# Side-chain swaps in a minibinder for an AraC-type domain

A protein surface rich in arginine and lysine poses a double problem. A partner must accommodate the positive charges while also covering the nonpolar atoms between them, and strand edges add backbone groups that seek hydrogen bonds. Such was the site on this target, an AraC-type arabinose-binding/dimerisation domain-containing protein from Actinomycetes.

Target sequence: MSVDPFLLLGASAADLVQAHPVDPGRVRPHRVVDGDGYKIRMLTMDAGSVMREHRAPVPILVQVVAGGIRFRVAGTEHVLSPGGTITVTAGVLHELEADQPSHVLLVLLR

Starting minibinder, 73 residues: NPAIDEFLRKIDKKGIQPYAFASYKRSSPEDFYLHIAVDAEDLTPEQLTALREIYREHKAALPKAEIVLQIDQ

Here is the predicted structure of the unmutated complex.
């Protein structure tokens, strides 16, 4: 039950990609960390997949680690390449679409 | 997809807000992948029961689809 003072998720984008292979024909939020006041998921998206318009119950941060997505929120579409980062307020509708296999870091903030 | 839209409508009506609601189209309209992910701490026991019932109903009605319900603790 004790918690280390840190957790290295990966030293590079390549490490994170290797740790979470994209499943063909699927979109999966893999559990990475359940921390104090936050949770981290690695969202793997095969090309042509969609995170359908929905809203999270908490604020979120979304960062593309590899690949690329189209992120839609508040009537605007943002093309996010690796390193691209956006935050969304709790309850706000958003949608993601991957035109290529993508790795997206999803942080749920409490 | 009307089946995916109906799933989303039903959970939204119950106040259930998944942190991920993801789909992938496969070879036909009835052959799709749908992944619903929730954190259990964001739902009441009644909402969890309702979510499981909606999941079961849709899974039974849509045998060609791969519908996955992920409930994080």
């Amino acid at each position: 039950m004790s918690v280390d003072p840190f957790l290295l998720l990966g030293a590079s984008a390549a490490d994170l990609v290797q740790a979470h292979p994209v499943d063909p024909g699927r979109v999966r939020p893999h559990r990475v960390v359940d921390g104090d006041g936050y949770k981290i998921r690695m969202l793997t998206m095969d090309a042509g997949s969609v995170m359908r318009e929905h809203r999270a119950p908490v604020p979120i941060l979304v960062q593309v680690v590899a690949g690329g997505i189209r992120f839609r929120v508040a009537g605007t579409e943002h093309v996010l390449s690796p390193g691209g980062t956006i935050t969304v307020t709790a309850g706000v509708l958003h949608e993601l679409e991957a035109d290529q296999p993508s790795h997206v870091l999803l942080v749920l903030l409490r | 997809n009307p089946a995916i839209d109906e799933f989303l409508r039903k959970i939204d009506k119950k106040g259930i807000q998944p942190y991920a609601f993801a789909s992938y189209k496969r070879s036909s309209p009835e052959d799709f992948y749908l992944h619903i992910a929730v954190d259990a701490e964001d739902l009441t026991p009644e909402q969890l029961t309702a979510l499981r019932e909606i999941y079961r109903e849709h899974k039974a009605a849509l045998p060609k689809a791969e519908i996955v319900l992920q409930i994080d603790q």

All structures and changes in binding described here were computed, not measured. A script chose each swap and applied it to the current lead, the best design up to that point, which also served as the comparison.

In the starting model, the binder's first strand paired with the target's backbone at Val50 and Arg52. Binder Tyr19 lay against target Pro29, Arg41, Leu106 and Leu108, and several acidic binder residues faced the target's basic side chains.

## Design 1: Gln17→Met

With Gln17→Met, predicted binding held steady. In this binder loop, glutamine had rested on target Pro57, and methionine touched both Pro57 and Arg55. Binder Asp39 also gained a salt bridge to target Arg41. A flexible nonpolar chain can suit a proline ring and an arginine's hydrocarbon stem, but the additions brought no clear benefit, and the starting design remained the lead.

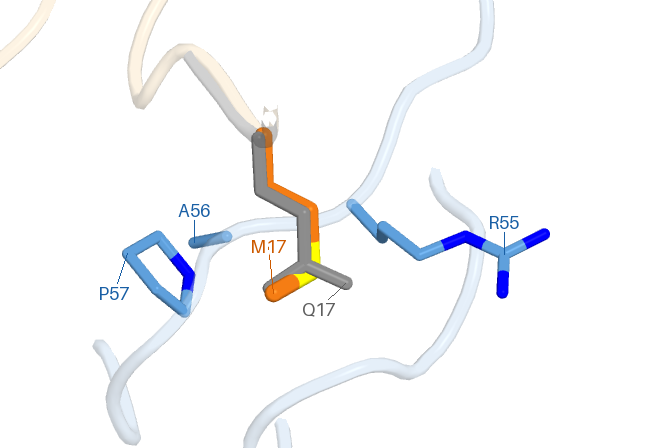
Gln17→Met beside target Arg55, Ala56 and Pro57, with the old side chain gray, the new one orange and target residues blue. Each close-up shows one of several predicted models, with close polar atoms joined by dashes; the text follows the consensus of the predictions, so the two can differ.

## Design 2: Phe21→His

Modelled engagement of the target by the Phe21→His variant waned. Phenylalanine, in the binder's first strand, had lain against target Arg52 and His54 while its backbone hydrogen-bonded to that of Arg52. Histidine kept both side-chain contacts but lost the backbone bond, and a few contacts elsewhere slipped. The smaller, more polar ring probably made a poorer cover for this patch.

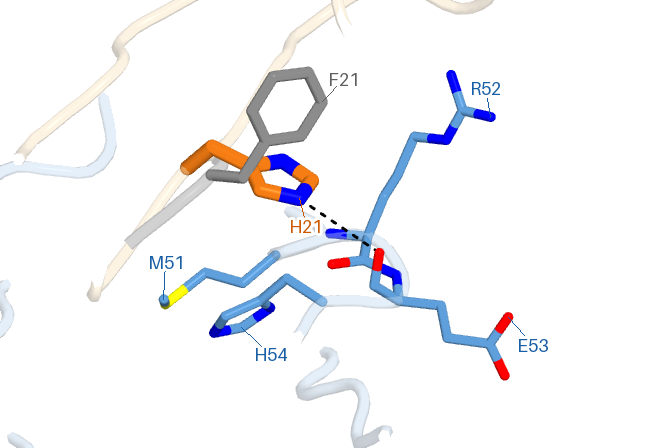
Phe21→His with target Met51, Arg52, Glu53 and His54.

## Design 3: Phe21→Lys

The way I see it, Phe21→Lys was a predicted loss for binding. Lysine preserved the backbone bond to target Arg52, touched His54 and added a hydrogen bond to the backbone of Glu53, but no longer lay against Arg52. Since histidine and lysine both fell short, the likely preference was for a broad, nonpolar ring. Phe21 stayed.

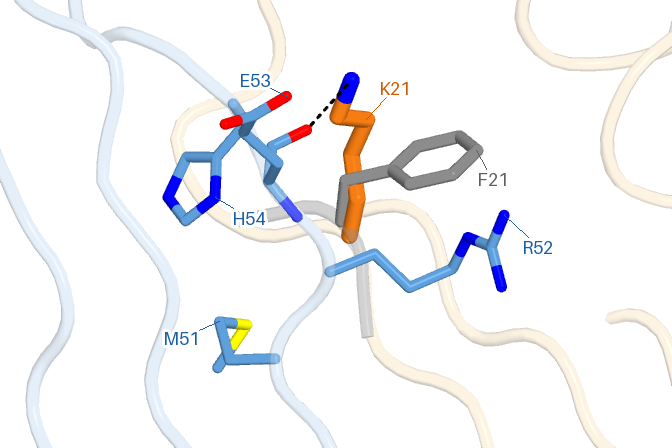
Phe21→Lys with target residues Met51 through His54.

## Design 4: Glu41→Asp

With Glu41→Asp, computed binding was about the same. From a binder loop, glutamate had formed salt bridges with target Lys39 and Arg110. Aspartate, one methylene shorter, lost both and only grazed Arg110. These bridges apparently contributed little, perhaps because binder Asp39 and Asp42 already supplied negative charge nearby. The swap was not adopted.

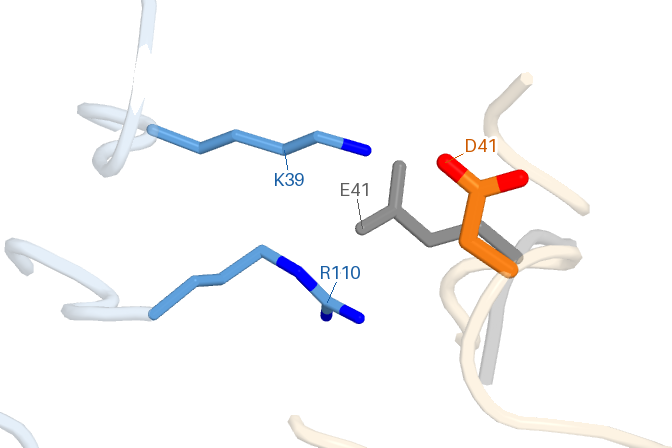
Glu41→Asp near target Lys39 and Arg110.

## Design 5: Glu66→Ile

Predicted engagement by the Glu66→Ile variant weakened. Glutamate in the binder's third strand had paired with target Arg26, which isoleucine scarcely reached. The binder's own Arg26 also lost its hydrogen bond to the backbone of target Gly25. The two arginines had been close together in the lead, so Glu66 may have helped by offsetting their repulsion. It was retained.

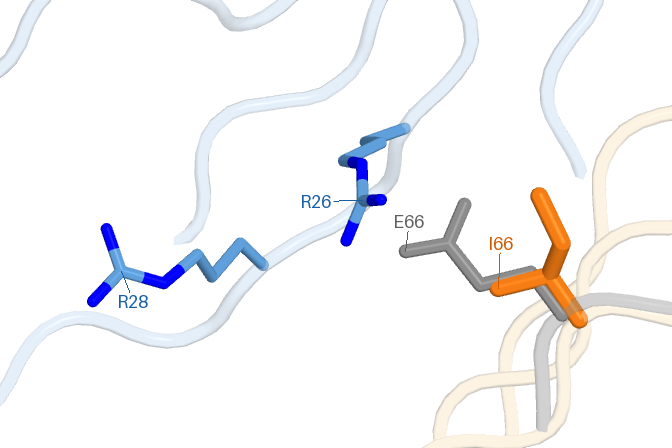
Glu66→Ile near target Arg26 and Arg28.

## Design 6: Ile4→Leu

As I read the prediction, Ile4→Leu was a loss for binding. Both isomers, in the binder's first helix, merely brushed target Arg52. The only contact lost was a distant one, between binder Tyr24 and target Asp46. The contacts offered no convincing explanation, and Ile4 stayed.

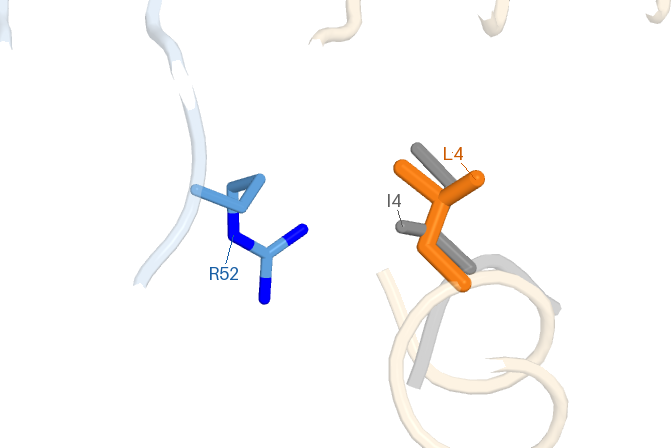
Ile4→Leu beside target Arg52.

## Design 7: Asp39→Arg

With Asp39→Arg, predicted binding weakened sharply. Aspartate in the binder's second strand had bridged target Lys39 and Arg110. The variant could not be placed reliably on the target, so its contacts were unknown. Reversing the charge presumably turned attraction into repulsion, with added bulk as a further burden. The lead kept Asp39.

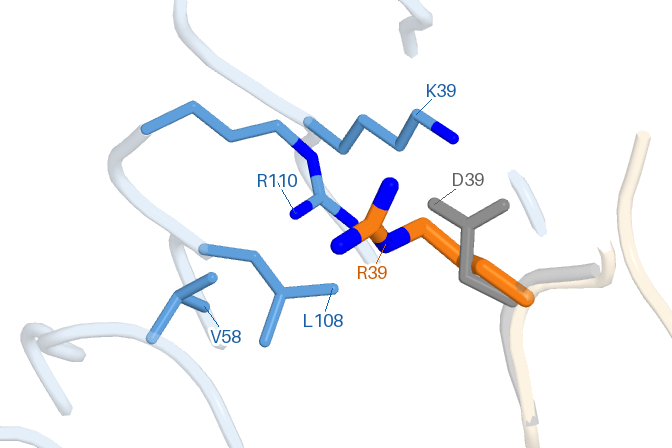
Asp39→Arg laid onto the earlier design's pose, with target Lys39, Val58, Leu108 and Arg110.

## Design 8: Ala20→Arg

Modelled engagement by the Ala20→Arg variant fell steeply. Alanine's methyl group, on the binder's first strand, had nestled against target Pro29 and Met51. No trustworthy binding arrangement emerged for arginine. A long, charged side chain probably found neither room nor a polar partner in this nonpolar spot, and the swap was discarded.

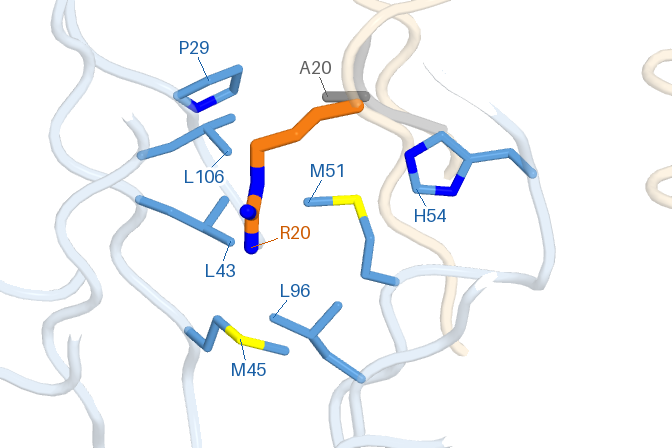
Ala20→Arg laid onto the earlier design's pose, among target Pro29, Leu43, Met45, Met51, His54, Leu96 and Leu106.

## Design 9: Asp5→Phe

To my eye, Asp5→Phe was a non-event for predicted binding. Aspartate in the first helix had formed a salt bridge with target Arg52, whereas phenylalanine found no consistent partner. Binder Ser23 came to touch Arg52 instead. The bridge seemed dispensable, as exposed ion pairs often are because water competes for both charges. The lead was unchanged.

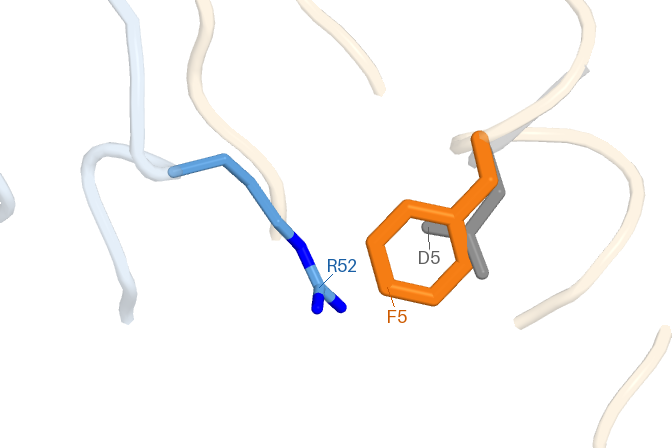
Asp5→Phe near target Arg52.

## Design 10: His35→Phe

With His35→Phe, computed binding weakened. Both rings, projecting from the binder's second strand, lay against target Arg28 and Pro29. Elsewhere, binder Ala20 lost touch with target Met51, and binder Tyr24 with target Asp46. The larger ring may have shifted the fit, though its own contacts did not reveal why. Phenylalanine was not kept.

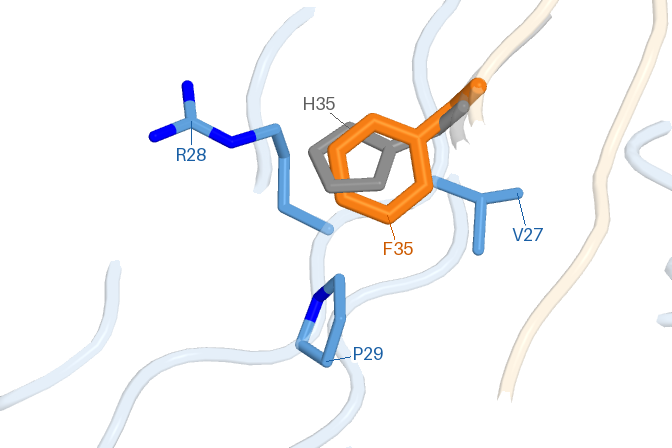
His35→Phe against target Val27, Arg28 and Pro29.

## Design 11: Ser23→Ala

Predicted engagement by the Ser23→Ala variant waned. This first-strand position kept its backbone hydrogen bond to target Val50. Binder Asp39 gained a bridge to target Arg41, but binder Ala20, Tyr24 and Arg26 each lost a contact. Serine's hydroxyl had no evident target partner in the lead, so any contribution was probably indirect. Ser23 stayed.

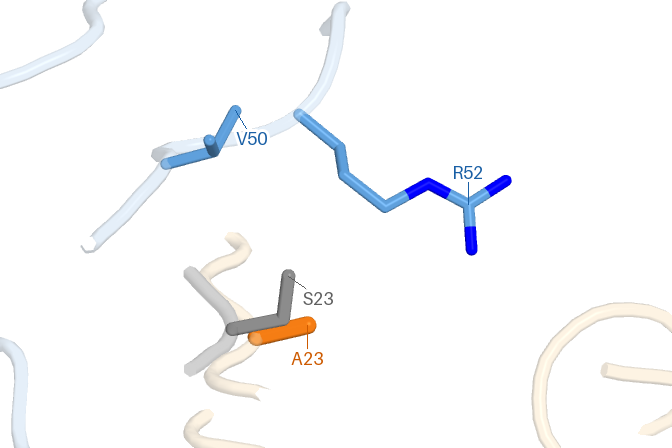
Ser23→Ala beside target Val50 and Arg52.

## Design 12: Ile4→Tyr

The way I see it, Ile4→Tyr made no real difference to modelled binding. Tyrosine reached from the first helix to lie against target Arg52, which isoleucine had only skimmed. Aromatic rings often pair well with arginine, yet the closer contact earned nothing here, and the starting design was still the lead.

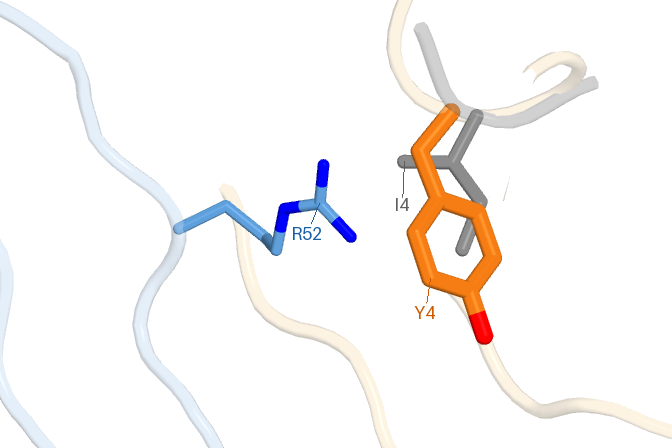
Ile4→Tyr beside target Arg52.

## Design 13: Asp72→Gln

With Asp72→Gln, predicted binding dropped severely. Aspartate in the third strand had formed a salt bridge with target Arg41, the same arginine that binder Tyr19 touched and hydrogen-bonded. The glutamine variant gave no dependable model of the complex. Glutamine is neutral and longer, so the result suggested a need for an acid here, without separating charge from length. Asp72 was retained.

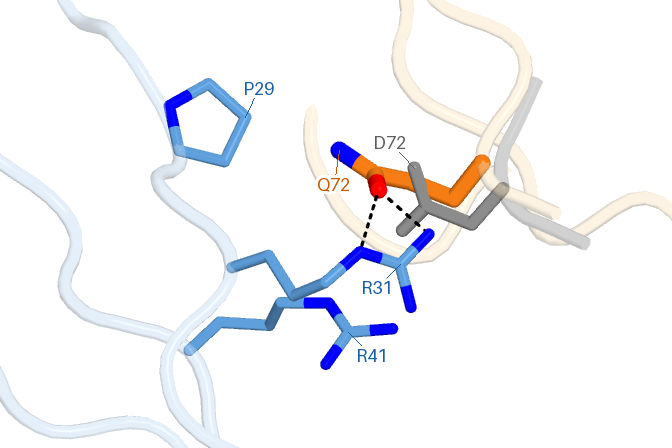
Asp72→Gln near target Pro29, Arg31 and Arg41.

## Design 14: His35→Leu

Computed engagement by the His35→Leu variant intensified. Histidine had touched target Arg28 and Pro29, while leucine touched only Pro29. Binder Gln70 also settled against that proline, although binder Ala20 lost contact with target Met51. Since phenylalanine had done worse, nonpolar character alone was not the answer, and leucine's branched shape probably fitted the proline better than a flat ring. This design became the current lead.

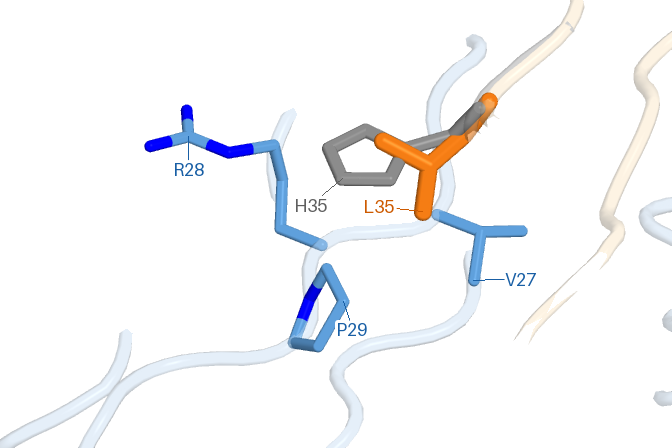
His35→Leu against target Val27, Arg28 and Pro29.

## Design 15: Gln17→Met

As I read it, Gln17→Met on the Leu35 background was a predicted gain for binding. Here the loop glutamine already touched target Arg55 and Pro57, and methionine kept both contacts, perhaps covering their hydrocarbon portions better. Binder Ala20 also regained target Met51. The same swap had been neutral in design 1, so its value apparently depended on the surrounding fit. Met17 joined Leu35 in the current lead.

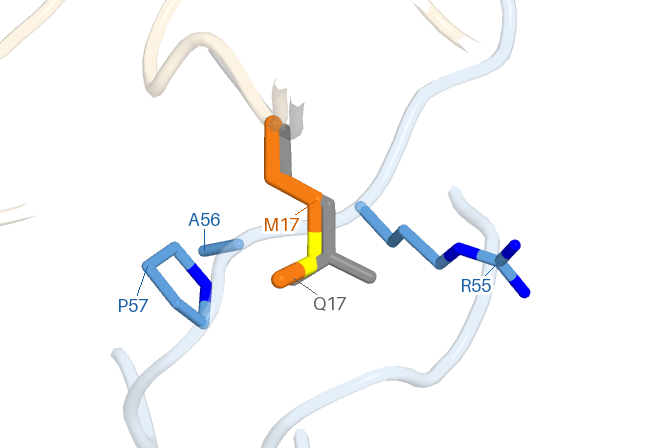
Gln17→Met with target Arg55, Ala56 and Pro57.

## Design 16: Leu8→Lys

With Leu8→Lys, predicted binding improved. Leucine in the first helix had been at the fringe of target Arg52 and Glu53, whereas lysine lay against His54. Binder Ser23 now touched and hydrogen-bonded to target Arg52, and binder Leu35 reached target Val27. Lysine formed no salt bridge, so the benefit may have come from its reach and these neighboring adjustments. Lys8 was carried forward with Met17 and Leu35.

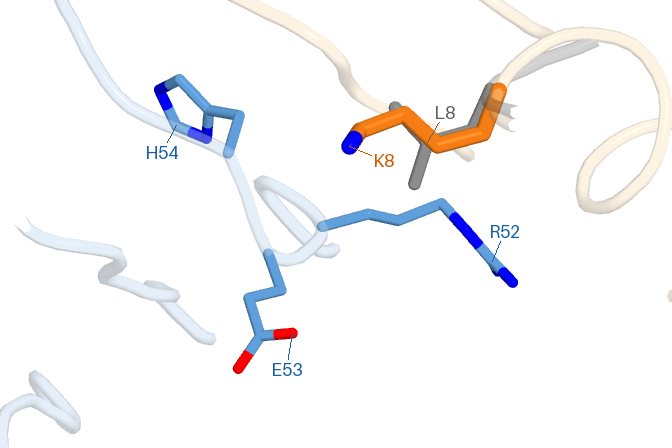
Leu8→Lys beside target Arg52, Glu53 and His54.

## Design 17: Leu35→Phe

Modelled engagement by the Leu35→Phe variant declined. Leucine had covered target Val27 and Pro29, while phenylalanine touched Arg28 and Pro29. Binder Gln70 lost both its packing against Pro29 and its hydrogen bond to that residue's backbone. New contacts from binder Ala20 and Tyr24 did not compensate. The ring plausibly crowded Gln70 away, and Leu35 stayed.

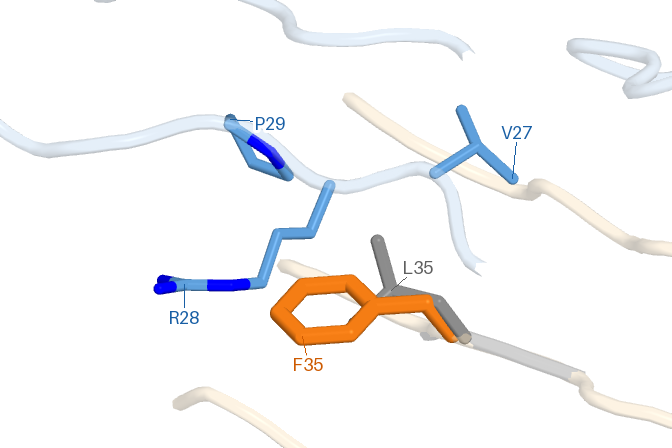
Leu35→Phe against target Val27, Arg28 and Pro29.

## Design 18: Ala22→Trp

To my mind, Ala22→Trp was a large loss for predicted binding. Alanine in the first strand had fitted against target Val27 and Met51. Tryptophan kept those contacts, added target Arg26 and hydrogen-bonded to the backbone of Val50. However, binder Ile4 and Asp5 lost target Arg52, and binder Lys8 traded target His54 for a backbone bond to Glu53. The bulky indole probably wedged the partners out of their earlier fit, and it was rejected.

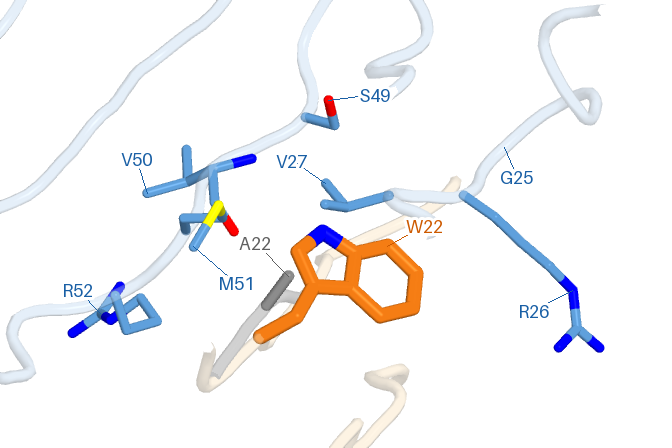
Ala22→Trp among target Gly25, Arg26, Val27, Ser49, Val50, Met51 and Arg52.

## Design 19: Glu41→Tyr

With Glu41→Tyr, computed binding held steady. Tyrosine kept this loop's packing against target Arg110 but gave up the salt bridges to Lys39 and Arg110. Binder Tyr19 also lost its hydrogen bond to target Arg41. As with aspartate, the position seemed tolerant, and the lead kept Glu41.

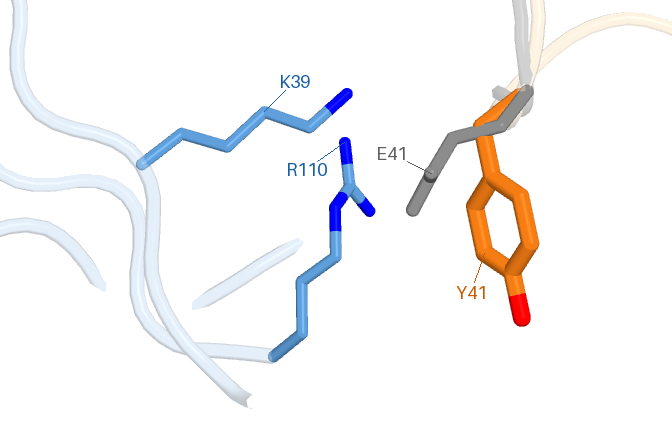
Glu41→Tyr near target Lys39 and Arg110.

## The final design

The best overall was design 16, carrying His35→Leu, Gln17→Met and Leu8→Lys. It was predicted to bind far better than the start, with a confidently modelled interface.

Final sequence: NPAIDEFKRKIDKKGIMPYAFASYKRSSPEDFYLLIAVDAEDLTPEQLTALREIYREHKAALPKAEIVLQIDQ

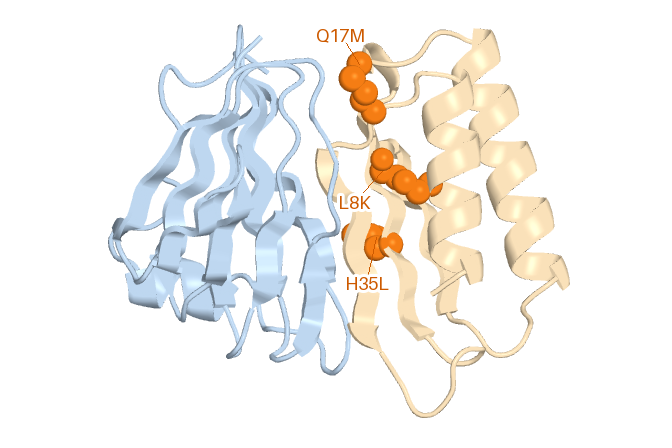
The whole final complex, with the target pale blue, the binder pale orange and side chains that differ from the start shown as orange spheres.

## What the predictions favored

At the center, the predictions favored a binder strand paired with target Val50 and Arg52, with small side chains facing the nonpolar patch of target Val27, Pro29 and Met51. Binder Ala20 and Ala22 served that role, and a bulky replacement at either was very costly. Binder position 21 preferred phenylalanine, 23 preferred serine to alanine, and 35 preferred leucine to either ring tried. Binder Tyr19 and Tyr33 also made extensive contacts but were never varied.

Around that center, the models favored acids at binder positions 39, 72 and 66, facing target Lys39 and Arg110, Arg41, and Arg26 respectively. The salt bridges from binder positions 5 and 41 appeared expendable. At the edges, binder Met17 beside target Pro57 helped once Leu35 was present, and binder Lys8 helped beside target His54.

The changes to avoid, by these predictions, were bulk at the two alanines, phenylalanine at binder position 35, and removal or reversal of the three important negative charges.